Interviewer: A glutamate sits on a loop between two strands of our target, the bacterial large ribosomal subunit protein bL21. Facing it is a 91-residue helical minibinder.

The target is: MYAVIESGGKQHRVTEGEILQLEKLKAGAGDEVTFDRILLVGEGESVKIGTPYIEGGQVTAEVLKQSRGSKIKVVKFNRRKHFQKTQGHRQSFTEVKITGIKG

The starting binder is: GPMSDEELAALITAAAHEELRKIRANGESRAEAYRRFGRAIARMRRRLERAGVSPETVRLYITKFYFAGEILIEDYFKRRAAAADDDDDDQ

Here is the predicted structure of the unmutated complex.
């Protein structure tokens, strides 16, 4: 079963057990979070489209980590004269594991 | 008359299933399936625009159509890979 959630102004296709990084959520590591902005849900050959969100839809996830935005952008490997200058972003991310999808 | 959210949802749902039927019938690769669906997205966008759907609503329902197609296509290829094993579920 798949769902598309809207979080932090972005859309994410998720399935149970998937780990992904989201815009900062106010939760601690180990907390359960619930998403109710479900754009659509798919199971097998069945797809249900929200108008605008799925009524009674819910995606649950466990917060694995709250991370400060200090990641380094990947430098292009082909070694052309183009050097990509990397700046640390201070944006926070919330890493979650999807634990359930109902829709 | 103007299309309701229910009519839009039904339209994109039916269109996504129709494209999956064609992908399956033609034995298309994953790449071919996504190219086919890309053309279906372009056709759906034009259809909605000609029907007078506002640009914002077109964007919303085209985004939903894109993800509906992605879900159906990925489920199809997952099932096709599983069928290469001897796991045959007829129920």
């Amino acid at each position: 079963m798949y769902a598309v959630i809207e979080s932090g102004g972005k859309q994410h296709r998720v399935t149970e057990g998937e780990i992904l990084q989201l815009e900062k959520l106010k939760a601690g590591a180990g907390d359960e979070v619930t998403f109710d902005r479900i754009l659509l849900v798919g199971e097998g050959e069945s797809v249900k489209i929200g108008t605008p969100y799925i009524e009674g839809g819910q995606v649950t996830a466990e917060v694995l980590k709250q991370s400060r935005g200090s990641k380094i952008k990947v430098v292009k490997f082909n070694r052309r004269k183009h050097f990509q200058k990397t700046q640390g972003h201070r944006q926070s991310f919330t890493e979650v594991k999807i634990t359930g999808i109902k829709g | 008359g103007p299309m309701s959210d229910e009519e839009l949802a039904a339209l994109i749902t039916a269109a996504a299933h129709e494209e999956l039927r064609k992908i399956r019938a033609n034995g298309e690769s994953r790449a071919e399936a996504y190219r086919r669906f890309g053309r279906a997205i372009a056709r759906m966008r034009r259809r909605l625009e000609r029907a007078g759907v506002s640009p914002e609503t077109v964007r919303l329902y085209i985004t939903k159509f894109y993800f509906a197609g992605e879900i159906l296509i990925e489920d199809y290829f997952k099932r096709r890979a599983a069928a290469a094993d001897d796991d045959d579920d007829d129920q």

Designer: Every structure and effect we discuss comes from computer prediction, not measurement.

Interviewer: In the binder's first helix, E6 grazes target T51, and R24 forms a salt bridge with that glutamate, E45. Would the E6D/R24F variant outcompete the starting design?

Designer: No, it is predicted to lose. D6 still grazes T51, but F24 finds no lasting partner. The missing salt bridge is the likelier cause.

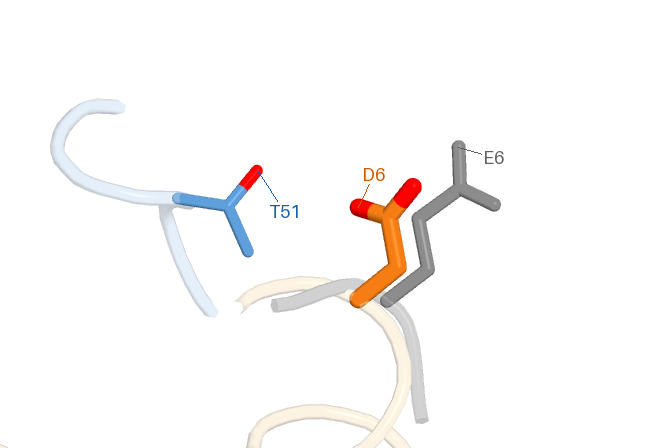
E6D beside target T51, with the old side chain gray, the new one orange and the target blue. The close-ups each come from a single predicted structure, whose polar contacts are dashed; the discussion ignores those that don't recur across predictions.

Interviewer: Binder D5, in helix 1, rests on target T51, while Y61, in helix 3, brushes target I49, G50 and T51. Would swapping to D5N/Y61E improve our hit?

Designer: No, a predicted setback. N5 keeps T51, but E61 disengages. Binder T63 gains target Q11, while binder I71 loses target G42. A charge may be unwelcome near nonpolar I49.

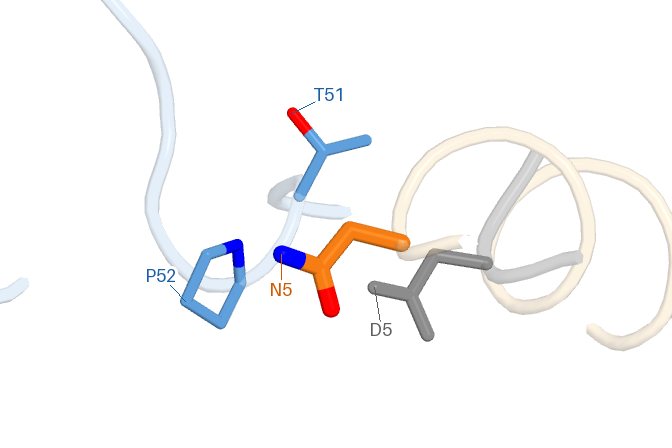
D5N beside target T51 and P52.

Interviewer: In helix 3, K64 lies against target L40 and I49 and hydrogen-bonds to the backbone of G50 and P52. Binder D75 touches target G44. After K64L/D75N, does the binder attach better?

Designer: Yes, it is predicted to, making this the best design so far. L64 settles against target L39 and L40, and N75 hydrogen-bonds to G44's backbone. Binder H17 moves its hydrogen bond from the target backbone at E45 to V47. Leucine plausibly suits the greasy patch, though either substitution could be responsible.

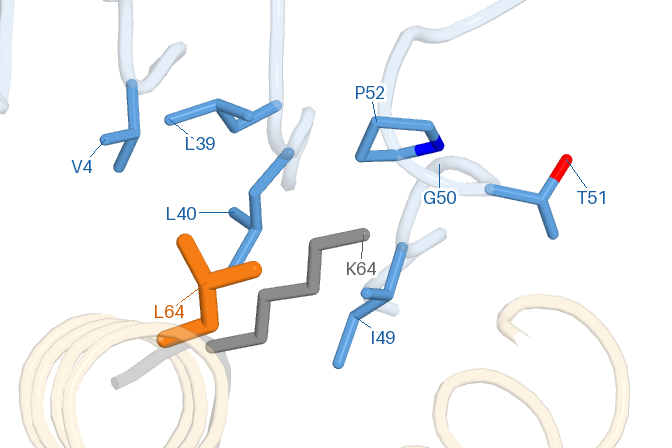
K64L among target V4, L39, L40, I49, G50 and P52.

Interviewer: From there, N75G/F77A removes the side chain bonded to target G44 and trims F77, a helix 3 residue with no stable target contact. Would it outcompete the best design so far?

Designer: Yes, it is expected to, and both substitutions carry forward. G75 only skims target G44 and E45, but binder I71 gains target V47, and binder Y76 meets E45. Smaller side chains may let the helix sit closer.

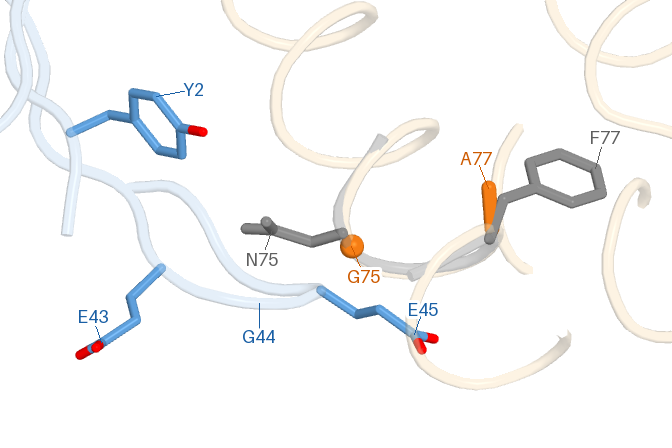
N75G/F77A near target Y2, E43, G44 and E45.

Interviewer: In helix 3, F67 covers target V4, Q11 and R13, and Y76 leans on target E45. Would switching to F67G/Y76H be an improvement?

Designer: No, a large predicted setback. G67 hardly reaches target L40, and H76 has no lasting contact. Losing the phenyl ring probably leaves a hollow over the strands, and glycine may also loosen the helix.

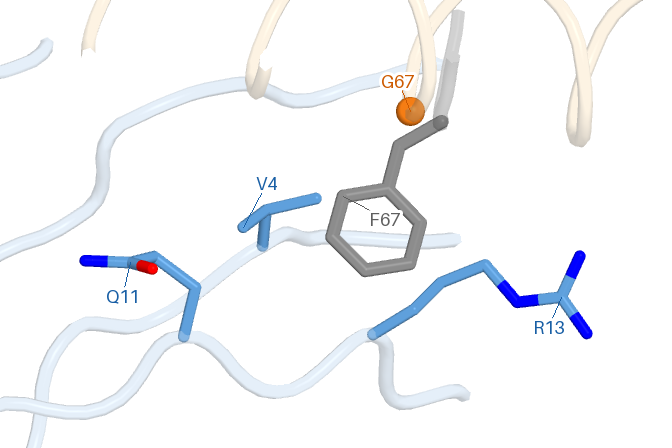
F67G facing target V4, Q11 and R13.

Interviewer: Binder S4, in a loop, and D86, in helix 3, have no regular target partners. After S4T/D86P, is attachment better?

Designer: No, it is modelled about as before. Neither new residue engages the target, and binder H17 slips off target S46 at little apparent cost.

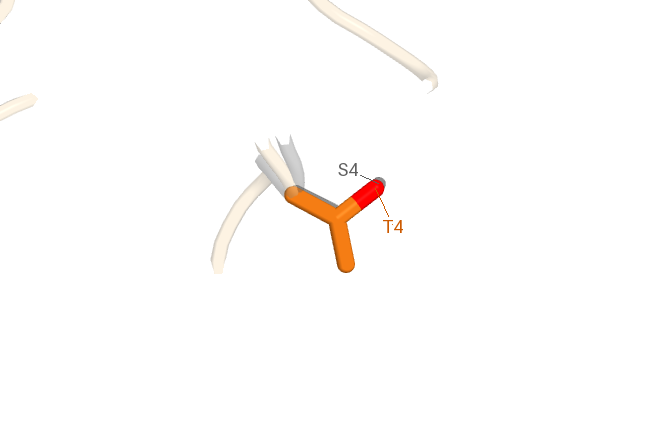
S4T, with no target residue close enough to draw.

Interviewer: E18 in helix 1 and I41 in helix 2 also lie outside the interface. Would E18R/I41R outcompete the best design so far?

Designer: Plausibly not; the predictions look evenly matched. Neither arginine finds a target partner, which probably explains the tie.

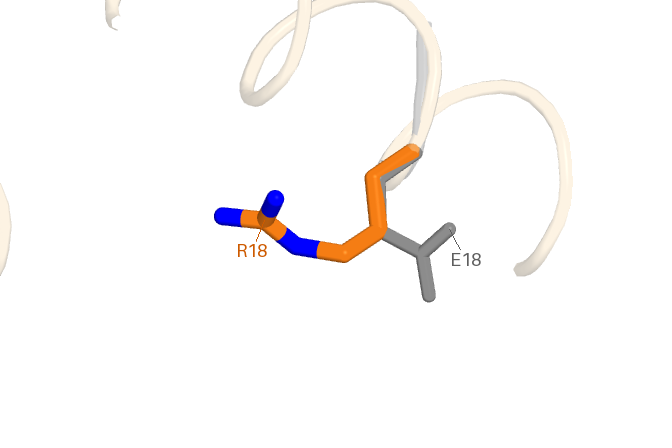
E18R, with no target residue within drawing range.

Interviewer: In helix 3, L64 sits on target L39 and L40, and R79 forms a salt bridge with target E45. Would L64N/R79H improve our hit?

Designer: No, the computed setback is severe. N64 shifts to target I49, H79 loses the bridge, and binder Y76 also leaves E45. A polar amide probably suits the leucines poorly, but its cost cannot be separated from the lost charge pair.

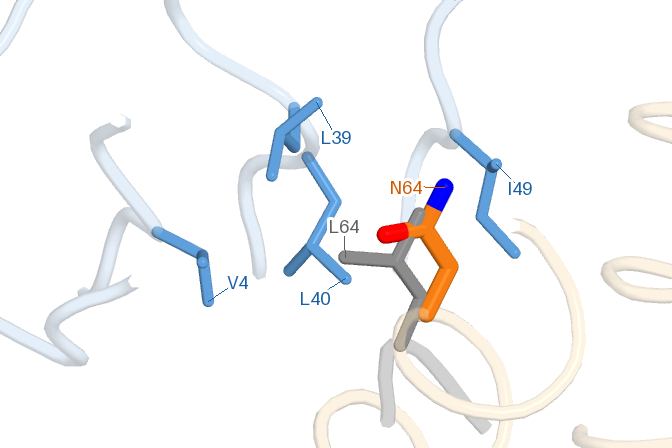
L64N among target V4, L39, L40 and I49.

Interviewer: In helix 1, E6 now rests on target T51, and R24 still pairs with target E45. Does the binder attach better after E6Y/R24E?

Designer: No, less well in the prediction. Y6 keeps T51, but E24 puts a negative charge beside E45, and binder Y76 loses its contact there. Repulsion in place of attraction is the likely problem.

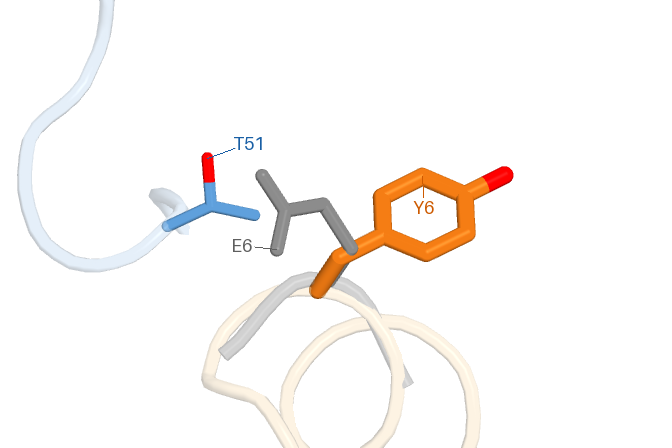
E6Y beside target T51.

Interviewer: Along helix 3, L60 touches target Q11, and F67 spans target V4, Q11 and R13. Would L60F/F67L beat the best design so far?

Designer: No, it is expected to lose. F60 adds target L39, but L67 retains only V4. Leucine seems too small to replace the broad aromatic face.

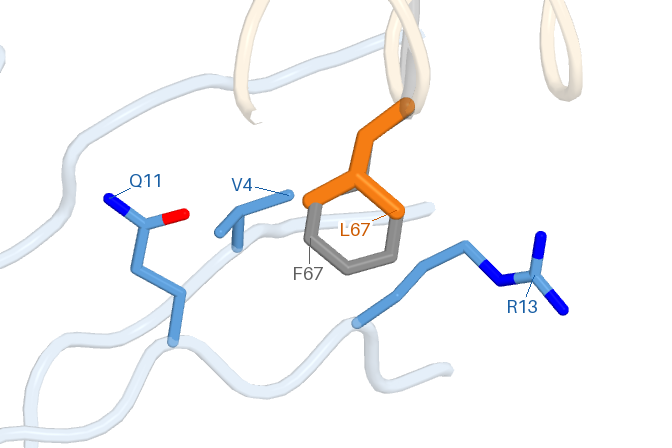
F67L facing target V4, Q11 and R13.

Interviewer: In helix 1, D5 meets target T51 and P52, while H17 lies on target S46 and V47, hydrogen-bonding to V47's backbone. Would D5H/H17M improve our hit?

Designer: No, it's predicted to be a lateral change. H5 keeps both contacts, M17 merely grazes target E45, and binder L60 gains target L39. The hydrogen bond appears dispensable, or its loss is offset.

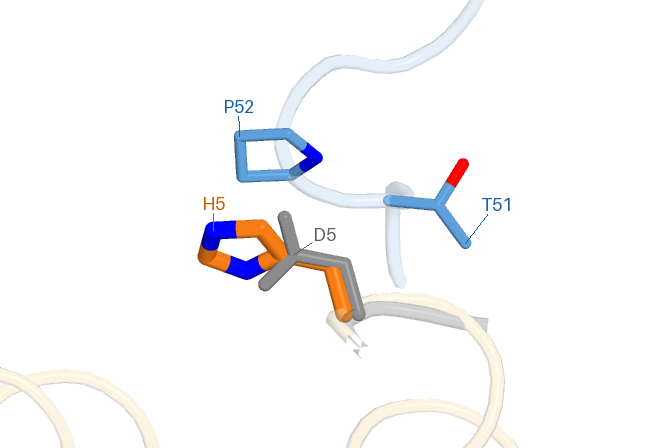
D5H beside target T51 and P52.

Interviewer: L20 in helix 1 touches target E45, and I71 in helix 3 nestles among target Y2, G42 and V47. After L20T/I71H, does the binder hold on better?

Designer: No, predicted attachment is much poorer. T20 disengages. H71 hydrogen-bonds to the target backbone at E43, G44 and S46, yet it and binder L72 both lose V47. The new bonds apparently cannot repay the lost packing.

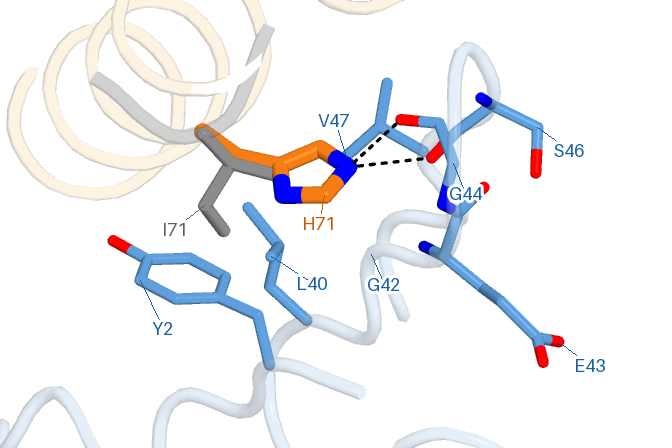
I71H among target Y2, G42, E43, G44, S46 and V47.

Interviewer: Binder E6 contacts target T51, and little A68, in helix 3, sits against target V47. Would E6M/A68V outcompete the best design so far?

Designer: No, it is predicted to lose badly. M6 scarcely reaches T51. V68 adds target I49, but binder H17 loses its hold on target S46 and V47. The bulkier valine may wedge the surfaces apart.

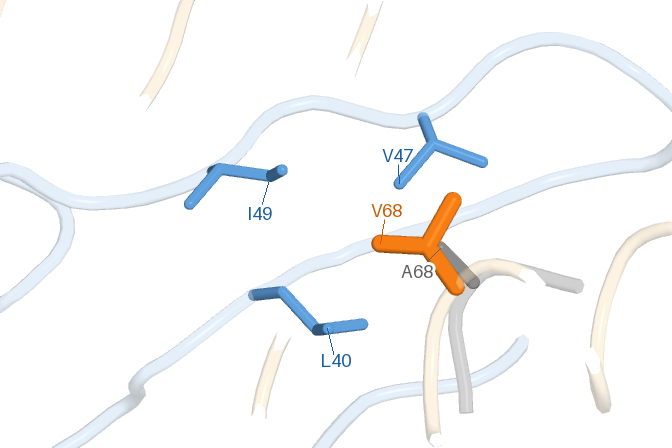
A68V beside target L40, V47 and I49.

Interviewer: R24Q/I71Y alters the binder's arginine bridging to target E45 and its isoleucine against target Y2, G42 and V47. Would that swap help?

Designer: No, a modelled setback. Y71 keeps those contacts and hydrogen-bonds to the target backbone at E43 and G44. However, Q24 only brushes E45, and binder L20, L72 and Y76 all leave it. Those losses probably outweigh the gains.

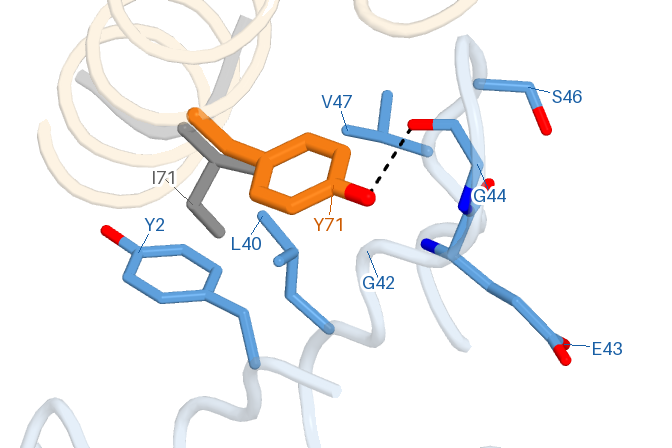
I71Y among target Y2, G42, E43, G44 and V47.

Interviewer: Binder H17 holds target S46 and V47, while G38, in helix 2, has no target partner. After H17Y/G38A, is attachment better?

Designer: No, about as before, by prediction. Y17 reproduces histidine's contacts, including the backbone hydrogen bond, and A38 stays uninvolved. Either ring seems to fit.

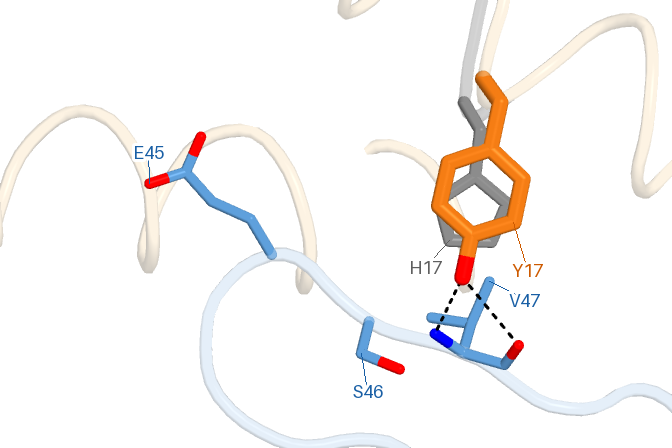
H17Y beside target E45, S46 and V47.

Interviewer: I71L/R79K makes conservative substitutions in helix 3, at the contact with target Y2, G42 and V47 and at a bridge to target E45. Would this variant beat the best design so far?

Designer: No, it is expected to lose heavily. L71 keeps only Y2, and K79 hardly meets E45. Isoleucine's branching and arginine's reach may both matter, beyond hydrophobicity and charge.

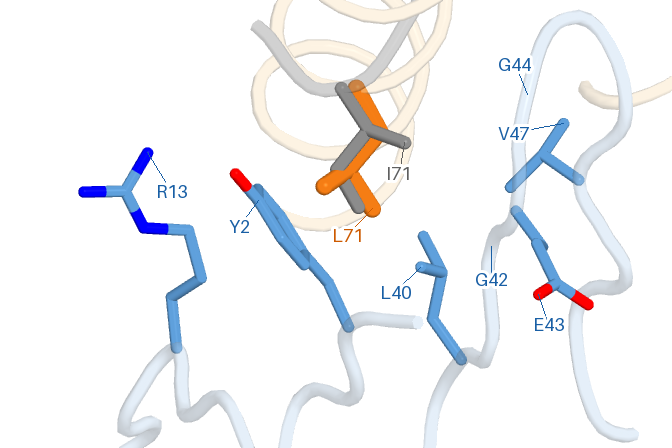
I71L among target Y2, R13, L40, G42 and V47.

Interviewer: F67N/R79N replaces the binder's ring over target V4, Q11 and R13, along with that same bridging arginine. Would it improve our hit?

Designer: No, a predicted setback. N67 touches V4 and hydrogen-bonds to Q11 and R13, while N79 hydrogen-bonds to target E45. These bonds seem only partial replacements for aromatic packing and a salt bridge.

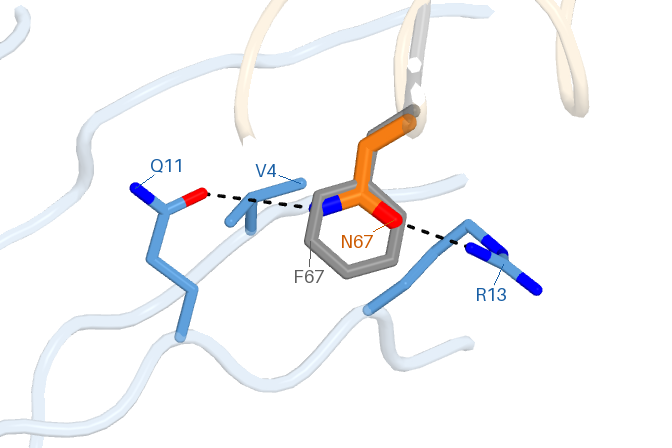
F67N facing target V4, Q11 and R13.

Interviewer: Which design is best overall?

Designer: The one carrying K64L/D75G/F77A relative to the start. It is predicted to bind better than the starting design, with a confidently modelled interface.

Its sequence is: GPMSDEELAALITAAAHEELRKIRANGESRAEAYRRFGRAIARMRRRLERAGVSPETVRLYITLFYFAGEILIEGYAKRRAAAADDDDDDQ

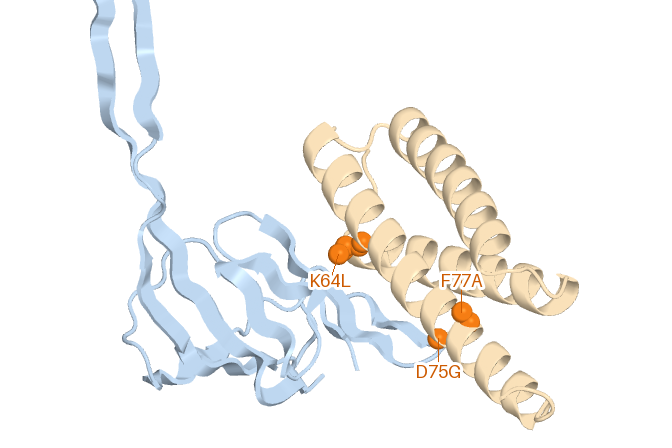
The final complex, with the target pale blue, the binder pale orange and side chains that differ from the start as orange spheres.

Interviewer: So what does this target want from a binder?

Designer: The substitutions come in pairs, so individual roles are inferences. The predictions favor a closely fitted nonpolar face on helix 3: leucine at 64 against target L39 and L40, phenylalanine at 67 over target V4, Q11 and R13, small alanine at 68, and isoleucine at 71 against target Y2, G42 and V47. They also favor surrounding target E45 with binder arginines at 24 and 79, supported by L20, L72 and Y76, with small residues at 75 and 77. Binder position 17 is more forgiving.

They disfavor removing those arginines, placing a negative charge beside target E45, shrinking binder F67, enlarging A68 or reshaping I71, even where the replacement brings extra hydrogen bonds.